# Refining a minibinder against gedE

The target is gedE, a glutathione S-transferase-like protein from Aspergillus terreus. Its binding site is formed by helices and loops that present both aromatic and charged side chains.

Target sequence: MSKLLPIKVWGQGGPNPPRVAIILEELGLPYEFMPIQLSQVKEPEYLAINPNGRLPAIYDPNTDLTLWESGAIVEYLVERYDTAHDISFPRDTNDAQHARQWLFFQASGQGPYYGQACWFKKYHPEPVPSALERYIKEMNRVSGVVDGYLAKQPVPPGGDGPWLVGNKCSFADLAWVSWQMTLKKIIQTEDGYDVENFPHLKNWLDRMVAREPVKKVLSAVMPPPS

Starting minibinder, 78 residues: GKDFDFDDIGLKMSEEDFDYLMWLFMENGNATNADEVIEEFVERVHKKNPSISKEDLRKLGKAGIEVIREMAANYFFF

This is the structural model for those sequences.
């Protein structure tokens, strides 16, 4: 990775941008956060980078690529830079396809529905208990799919795991961290979601959060109160 | 700081006051208690600047929370 120009990253905090920084740190890639305020994401300057007007987005000067959608960014980074497959799998293998399967489930099942639960809990301008209940149920269902799957995975003696794909932590696992951590700031056990009901998910999340690159990113986006 | 202009109500909020409102809402706010957050904002800012009426500060607080909600919709939770 020597002699790489820093990858430019728009978006540092929130539930989705840390997903990108986690992969950058896991791969030891140089990167820098570009200044942007939340009020600016719908301005023409940012819409030229990301027409959806959301975070994150990147510009990779090493390949001259502008890219948005955190899942697409994750796949790009591992495909382009993870030549040793430390957190990914060789192309055209079943493991690579299953990792993509889990990444799409994160992007379509975790993020949007956890987001709706958080929206109706905290940000919607009036209480709508039936909407909150619906999305809390979906949070439990999605967590249950991951927890139940992990419960069935073998762990070799003395081994590290279980993981979603193969016998190692990969981008397929790491993609879930940011939203699982962010939900804790908004969704409480009295709302009907308790990670303790998902012991295999909780163990898996704790193992990922203990990794030094993940700790570094999470500590930067959730600093203690000053 | 930079002021926030709310043209639809003809009022401005300083960056400092918006940051305080954001802190209040992020610490204490949810869908059921926004009015309580707004009243706490009003009381603190009115004490600091009594020349701005509490009625105008309530308008500012409501408008500021809508900005916070829009930011959340575009940044944190979708």
């Amino acid at each position: 990775m020597s002699k790489l120009l820093p990858i430019k990253v728009w978006g540092q905090g929130g539930p989705n941008p840390p997903r990108v920084a986690i992969i950058l740190e896991e791969l030891g890639l140089p990167y820098e956060f570009m200044p942007i305020q939340l009020s600016q994401v719908k301005e023409p300057e940012y819409l030229a980078i990301n027409p959806n007007g959301r975070l994150p987005a990147i510009y990779d000067p090493n390949t001259d690529l502008t890219l948005w959608e955190s899942g697409a960014i994750v796949e790009y980074l591992v495909e382009r830079y993870d030549t040793a497959h430390d957190i990914s799998f060789p192309r055209d293998t079943n493991d690579a396809q299953h990792a993509r399967q889990w990444l799409f489930f994160q992007a379509s099942g975790q993020g949007p529905y956890y987001g709706q639960a958080c929206w109706f809990k905290k940000y919607h301008p009036e209480p709508v208990p039936s909407a909150l209940e619906r999305y809390i149920k979906e949070m439990n269902r999605v967590s249950g799919v991951v927890d139940g799957y992990l419960a069935k995975q073998p762990v070799p003696p003395g081994g590290d795991g279980p993981w979603l794909v193969g016998n190692k932590c990969s981008f397929a696992d790491l993609a879930w961290v940011s939203w699982q951590m962010t939900l804790k700031k908004i969704i409480q056990t009295e709302d009907g979601y308790d990670v303790e009901n998902f012991p295999h998910l909780k163990n898996w999340l704790d193992r990922m959060v203990a990794r030094e690159p993940v700790k570094k990113v999470l500590s930067a986006v959730m600093p203690p109160p000053s | 700081g930079k002021d926030f202009d709310f043209d639809d109500i003809g009022l401005k909020m300083s960056e400092e006051d918006f940051d305080y409102l954001m802190w209040l809402f992020m610490e204490n706010g949810n869908a059921t208690n926004a009015d309580e957050v707004i009243e706490e904002f009003v009381e603190r800012v009115h004490k600091k600047n009594p020349s701005i009426s509490k009625e105008d500060l309530r308008k500012l607080g409501k408008a500021g929370i809508e900005v916070i909600r829009e930011m959340a919709a575009n940044y944190f939770f979708f």

All structures and binding outcomes here are computed predictions, not measurements. Each trial mutates the working design, the best binder so far, and is compared with it.

## Trial 1: E66M+F77V

E66M+F77V leaves predicted binding about the same and is not kept. Binder position 66 hardly engages the target with either side chain. Valine at 77 trades phenylalanine's contacts, including target C118, Y123 and W179, for P112 and Q116, so gains may offset losses.

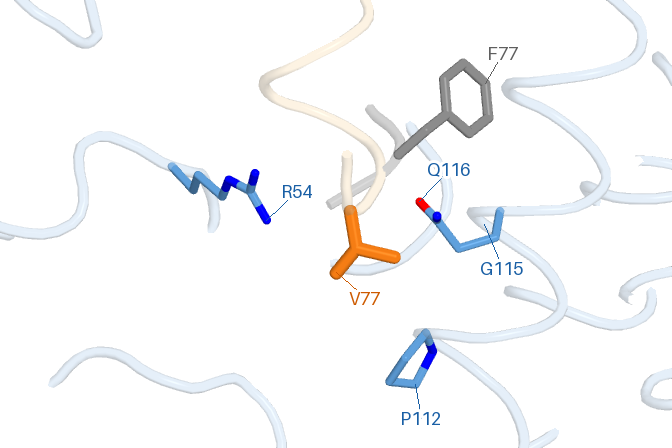
F77V near target P112 and Q116, with the old binder overlaid on the new pose (old side chain gray, new orange, target residues blue). Throughout, dashed lines are the polar contacts of just the one model drawn; the text goes by what most predictions agree on, which may be fewer bonds.

## Trial 2: A31P+F78N

With A31P+F78N the modelled interface improves greatly, and this becomes the working design. Proline gives up alanine's backbone hydrogen bonds to target K121 and K122 but nestles against them and H124, E126 and P127. N78 leaves phenylalanine's place beside target W119 and hydrogen-bonds to target N52, E69 and S70. A stiffer loop, a polar terminus or both could explain the gain.

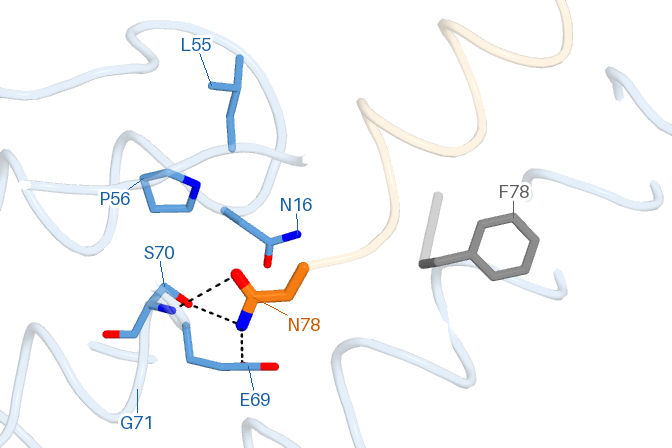
F78N near target N16, E69 and S70, with the old binder overlaid.

## Trial 3: G29E+P31M

G29E+P31M scores far below the working design. Glutamate loses glycine's backbone hydrogen bond to target K122, and methionine contacts only K122 out of proline's broad patch. Glycine and proline have unusual backbone preferences, so either replacement could distort this binder loop.

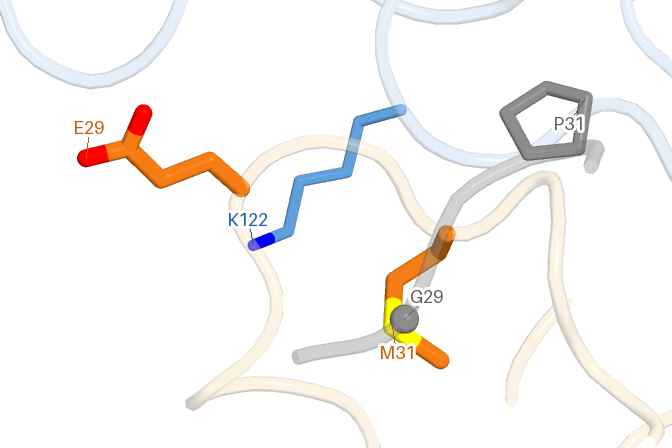
G29E+P31M beside target K122, with the old binder overlaid.

## Trial 4: F4A+M26Y+T32W+R69S

Predicted binding is far weaker with F4A+M26Y+T32W+R69S. The original residues touch target S39, W119, K122, Y123, P125 and P127. The mutant cannot be placed reliably, so its contacts offer no explanation.

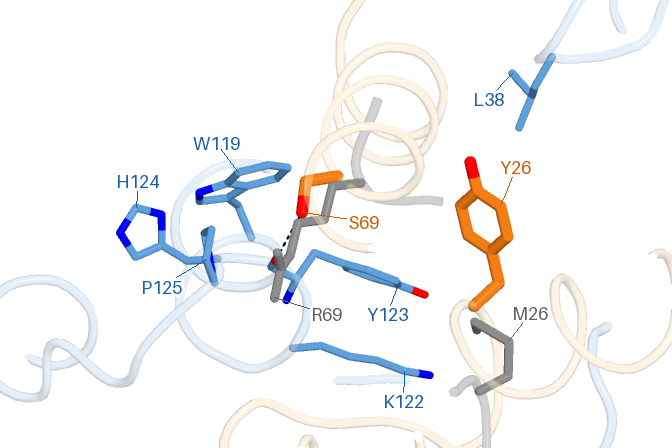
M26Y and R69S with target W119, K122, Y123 and P125.

## Trial 5: F76L

F76L gives slightly higher predicted affinity and is carried forward. In the working design, binder F76 sits among target C118, Y123, W179 and I186. Leucine keeps the backbone hydrogen bond to target N16 and most of this packing, exchanging I186 for G115 and W119. Its smaller, branched side chain may fit this hydrophobic pocket a little better.

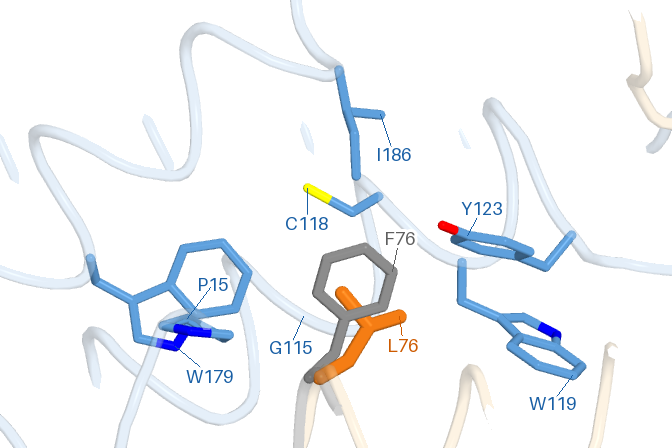
F76L among target C118, W119, Y123 and W179.

## Trial 6: R69Y

The modelled interface deteriorates sharply with R69Y. Tyrosine, in binder helix 3, still rests on target W119 and P125 but loses arginine's packing against Y123 and hydrogen bond to its backbone. Binder F25 and M26 also lose their backbone bonds to target K122. Arginine's long, hydrogen-donating side chain therefore seems to help position neighboring parts of the interface.

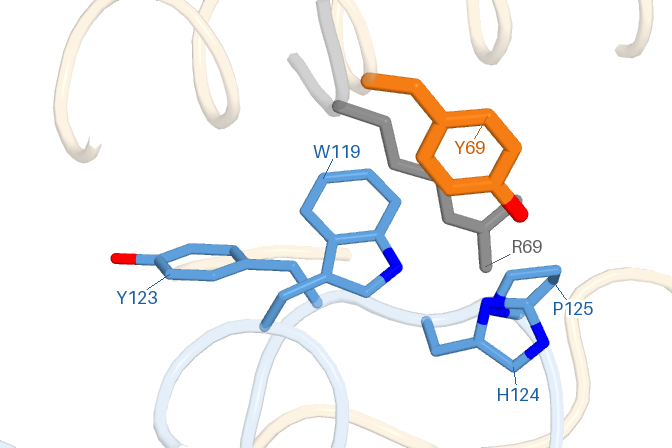
R69Y beside target W119, Y123 and P125.

## Trial 7: F25I+R69N+N74D+F77T

F25I+R69N+N74D+F77T has far lower predicted affinity. Binder positions 25 and 69 keep their hydrogen bonds but no longer lie against target Y123, and threonine lacks phenylalanine's contacts with target P112, G115 and Q116. Aspartate gains salt bridges to target K42 and R54, though the lost packing probably outweighs them.

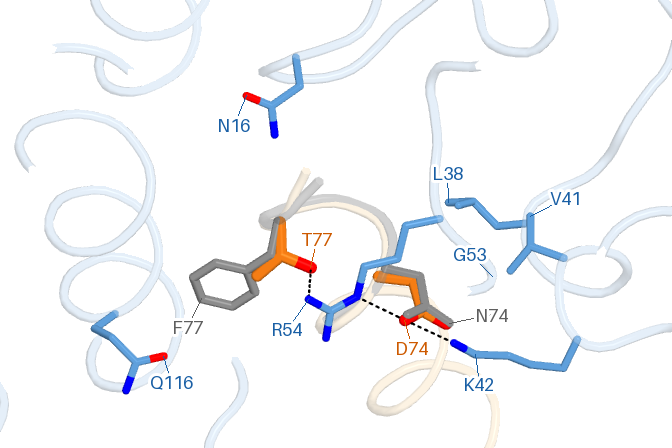
N74D and F77T near target N16, K42 and R54.

## Trial 8: M26E+N74D+Y75E+N78G

M26E+N74D+Y75E+N78G scores slightly above the working design and replaces it. Binder E26 adds a hydrogen bond to target Y123, and D74 again pairs with target K42 and R54. Meanwhile, binder E75 loses tyrosine's contact with target P15, and glycine gives up asparagine's hydrogen bonds. Charge complementarity may tip the balance, but no mutation is isolated here.

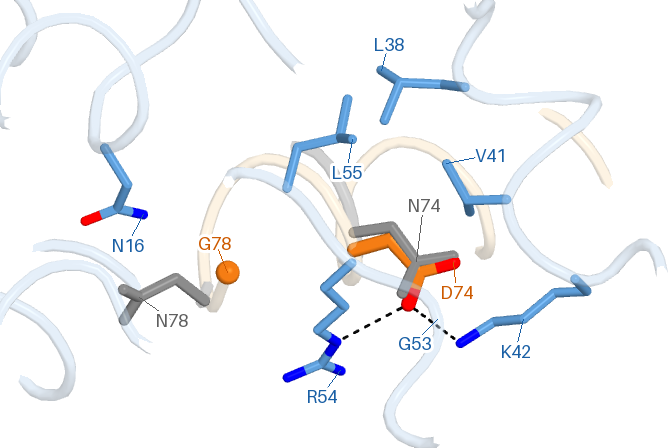
N74D and N78G near target N16, K42, R54 and L55.

## Trial 9: P31Y

P31Y makes predicted binding much weaker. Tyrosine meets target K122 and Y123 but abandons K121, H124, E126 and P127. Binder F25 and E26 also lose their backbone bonds to target K122, suggesting that a change in the loop unsettles the adjoining helix.

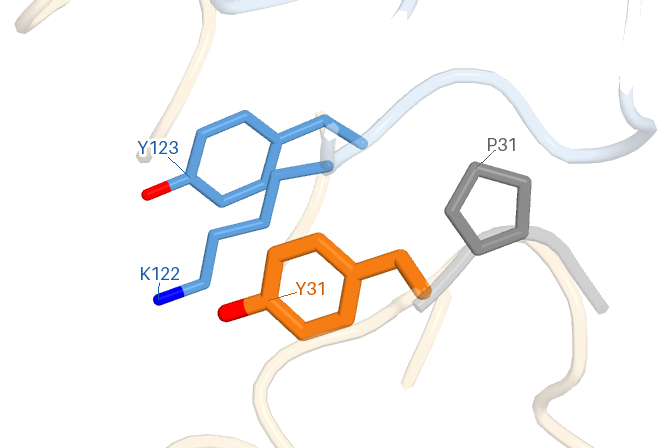
P31Y beside target K122 and Y123, with the old binder overlaid.

## Trial 10: F25Y+T32V+D74N+E75Q

Predicted affinity is essentially unchanged by F25Y+T32V+D74N+E75Q, so the working design stays. Valine and glutamine preserve their predecessors' packing. Asparagine replaces the salt bridges with a hydrogen bond to target R54, while binder Y25 adds one to the backbone of target K122. These changes may compensate for each other.

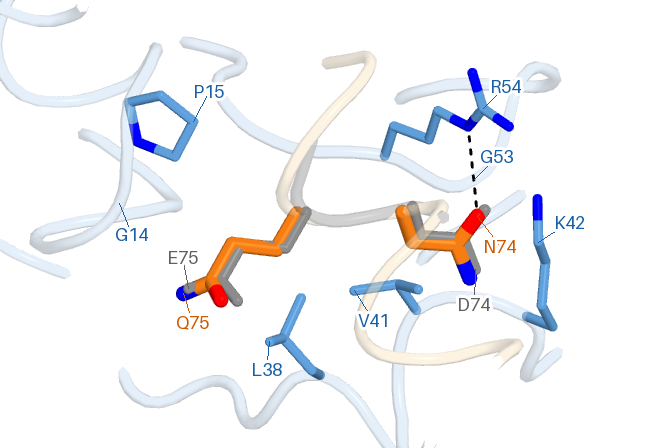
D74N and E75Q near target G14, L38, K42 and R54.

## Trial 11: P31W

P31W scores below the working design. Tryptophan hydrogen-bonds to the backbone of target F120 and K121 and lies along P125, E126 and P127. However, binder F25 loses its backbone bond to target K122, as it does in the methionine and tyrosine variants at 31. Proline's compact ring probably maintains a geometry that larger residues disturb.

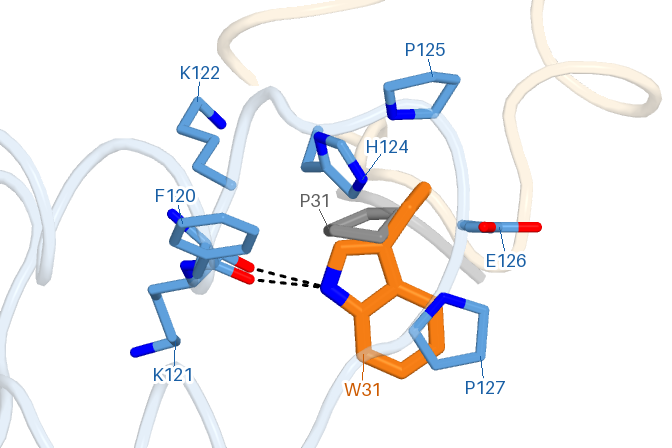
P31W with target F120, K121, P125, E126 and P127.

## Trial 12: F25Y+R44H+L60I+D74N

With F25Y+R44H+L60I+D74N, the modelled interface deteriorates greatly. Binder Y25 only grazes target K122 and Y123, binder E26 loses its bonds to them, and position 74 loses its salt bridges. F25Y and D74N are tolerated in trial 10, which hints at an indirect effect of R44H or L60I. Neither position steadily contacts the target, so the cause remains uncertain.

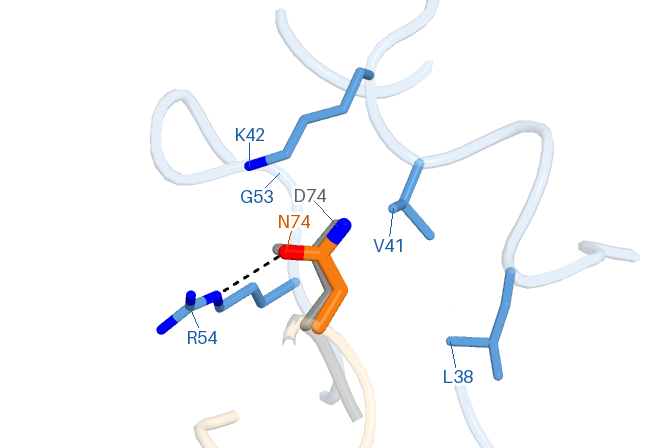
D74N beside target V41, K42 and R54.

## Trial 13: E26L+N30T+L76H+F77E

E26L+N30T+L76H+F77E yields much lower predicted affinity. Leucine loses glutamate's hold on target Y123, while binder position 30 stays peripheral. Histidine loses contact with target N16, C118 and W119, and binder E77 swaps phenylalanine's broad packing for a salt bridge to target R54. Polar side chains appear poorly suited to this largely hydrophobic region.

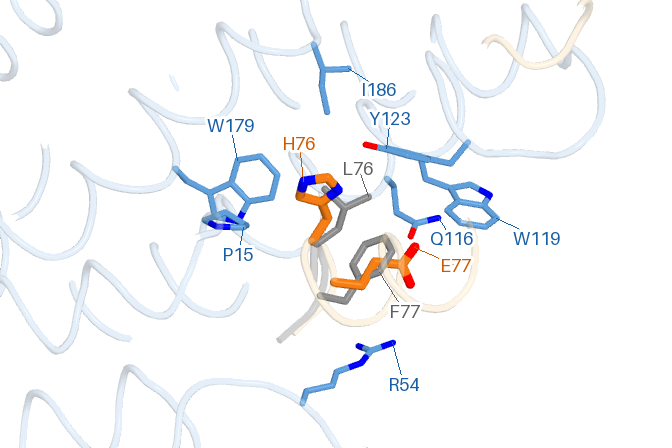
L76H and F77E among target R54, W119, Y123 and W179.

## Trial 14: D74Y+F77Y

D74Y+F77Y scores far below the working design. Binder Y74 touches target V41 and K42 but cannot form salt bridges. Binder Y77 hydrogen-bonds to target Q116 while losing P112 and W119. Since trial 10 tolerates a neutral residue at 74, bulk there or the added hydroxyl at 77 may matter more than charge.

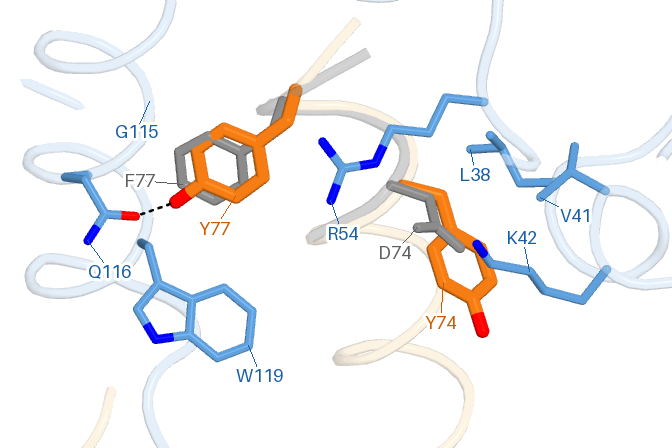
D74Y+F77Y near target K42, R54, Q116 and W119.

## Trial 15: F25L+M71E+A73V+E75M

Predicted binding becomes far weaker with F25L+M71E+A73V+E75M. Binder positions 71 and 73 keep their partners, and M75 reaches target P15 and Y123. Yet binder L25 and E26 lose touch with target Y123, and binder F77 with target W119. Losing the aromatic ring at 25 may contribute, as may placing a charge against target L38 through M71E.

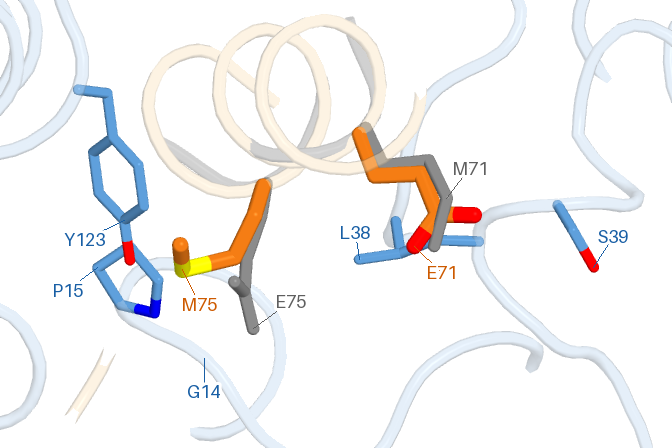
M71E and E75M near target P15, L38, S39 and Y123.

## Trial 16: E26M+M71L

E26M+M71L scores about level with the working design and is not adopted. Methionine exchanges glutamate's hydrogen bond to target Y123 for added packing against K122, and leucine still meets target L38 and S39. That hydrogen bond thus appears dispensable.

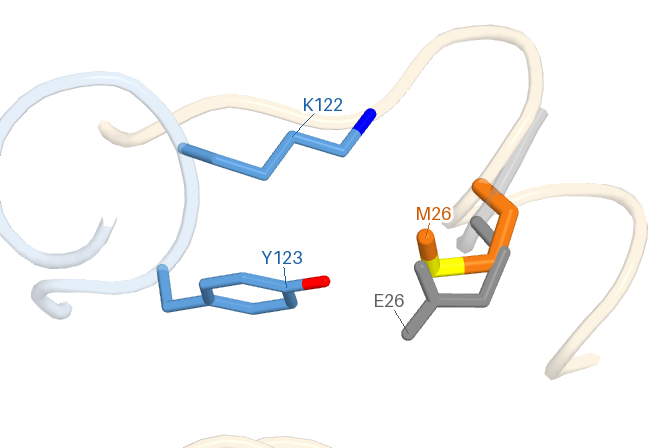
E26M beside target K122 and Y123.

## The final design

The best design comes from trial 8 and carries M26E+A31P+N74D+Y75E+F76L+N78G in cumulative steps, the last being F78G relative to the start. It scores far above the starting binder, and its interface is confidently predicted.

Final sequence: GKDFDFDDIGLKMSEEDFDYLMWLFEENGNPTNADEVIEEFVERVHKKNPSISKEDLRKLGKAGIEVIREMAADELFG

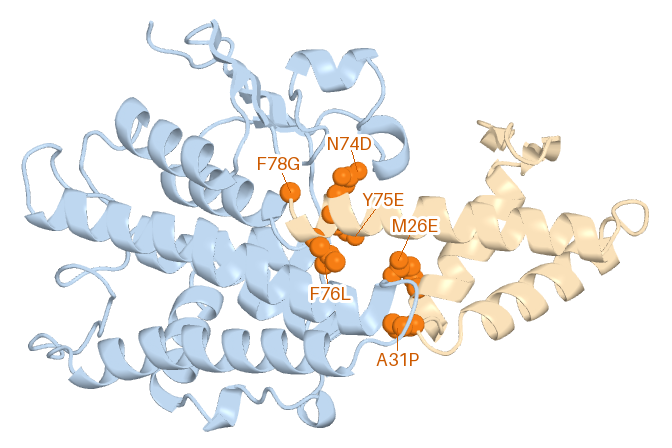
The final complex, with the target pale blue, the binder pale orange and side chains that differ from the start as orange spheres.

## What gedE wants from a binder

The predictions favor a close fit around target K121 to P127. On the binder, this means proline at 31, probably glycine at 29, an aromatic residue at 25 and arginine at 69. The backbones of binder residues 25, 26 and 29 hydrogen-bond to target K122, and position 26 accepts glutamate or methionine.

At the end of binder helix 3, the models favor hydrophobic packing: leucine at 76 against target C118, W119, Y123 and W179, and phenylalanine at 77 against target P112, G115, Q116 and W119. Aspartate at 74 complements target K42 and R54, although asparagine can serve. Methionine or leucine suits binder position 71, and 75 tolerates several side chains.

The clearest changes to avoid are large aromatics at binder position 31 and tyrosine at 69. Combined mutations also argue, less directly, against aliphatic residues at 25 and polar ones at 76 or 77. In those models, new polar contacts do not appear to repay the packing lost.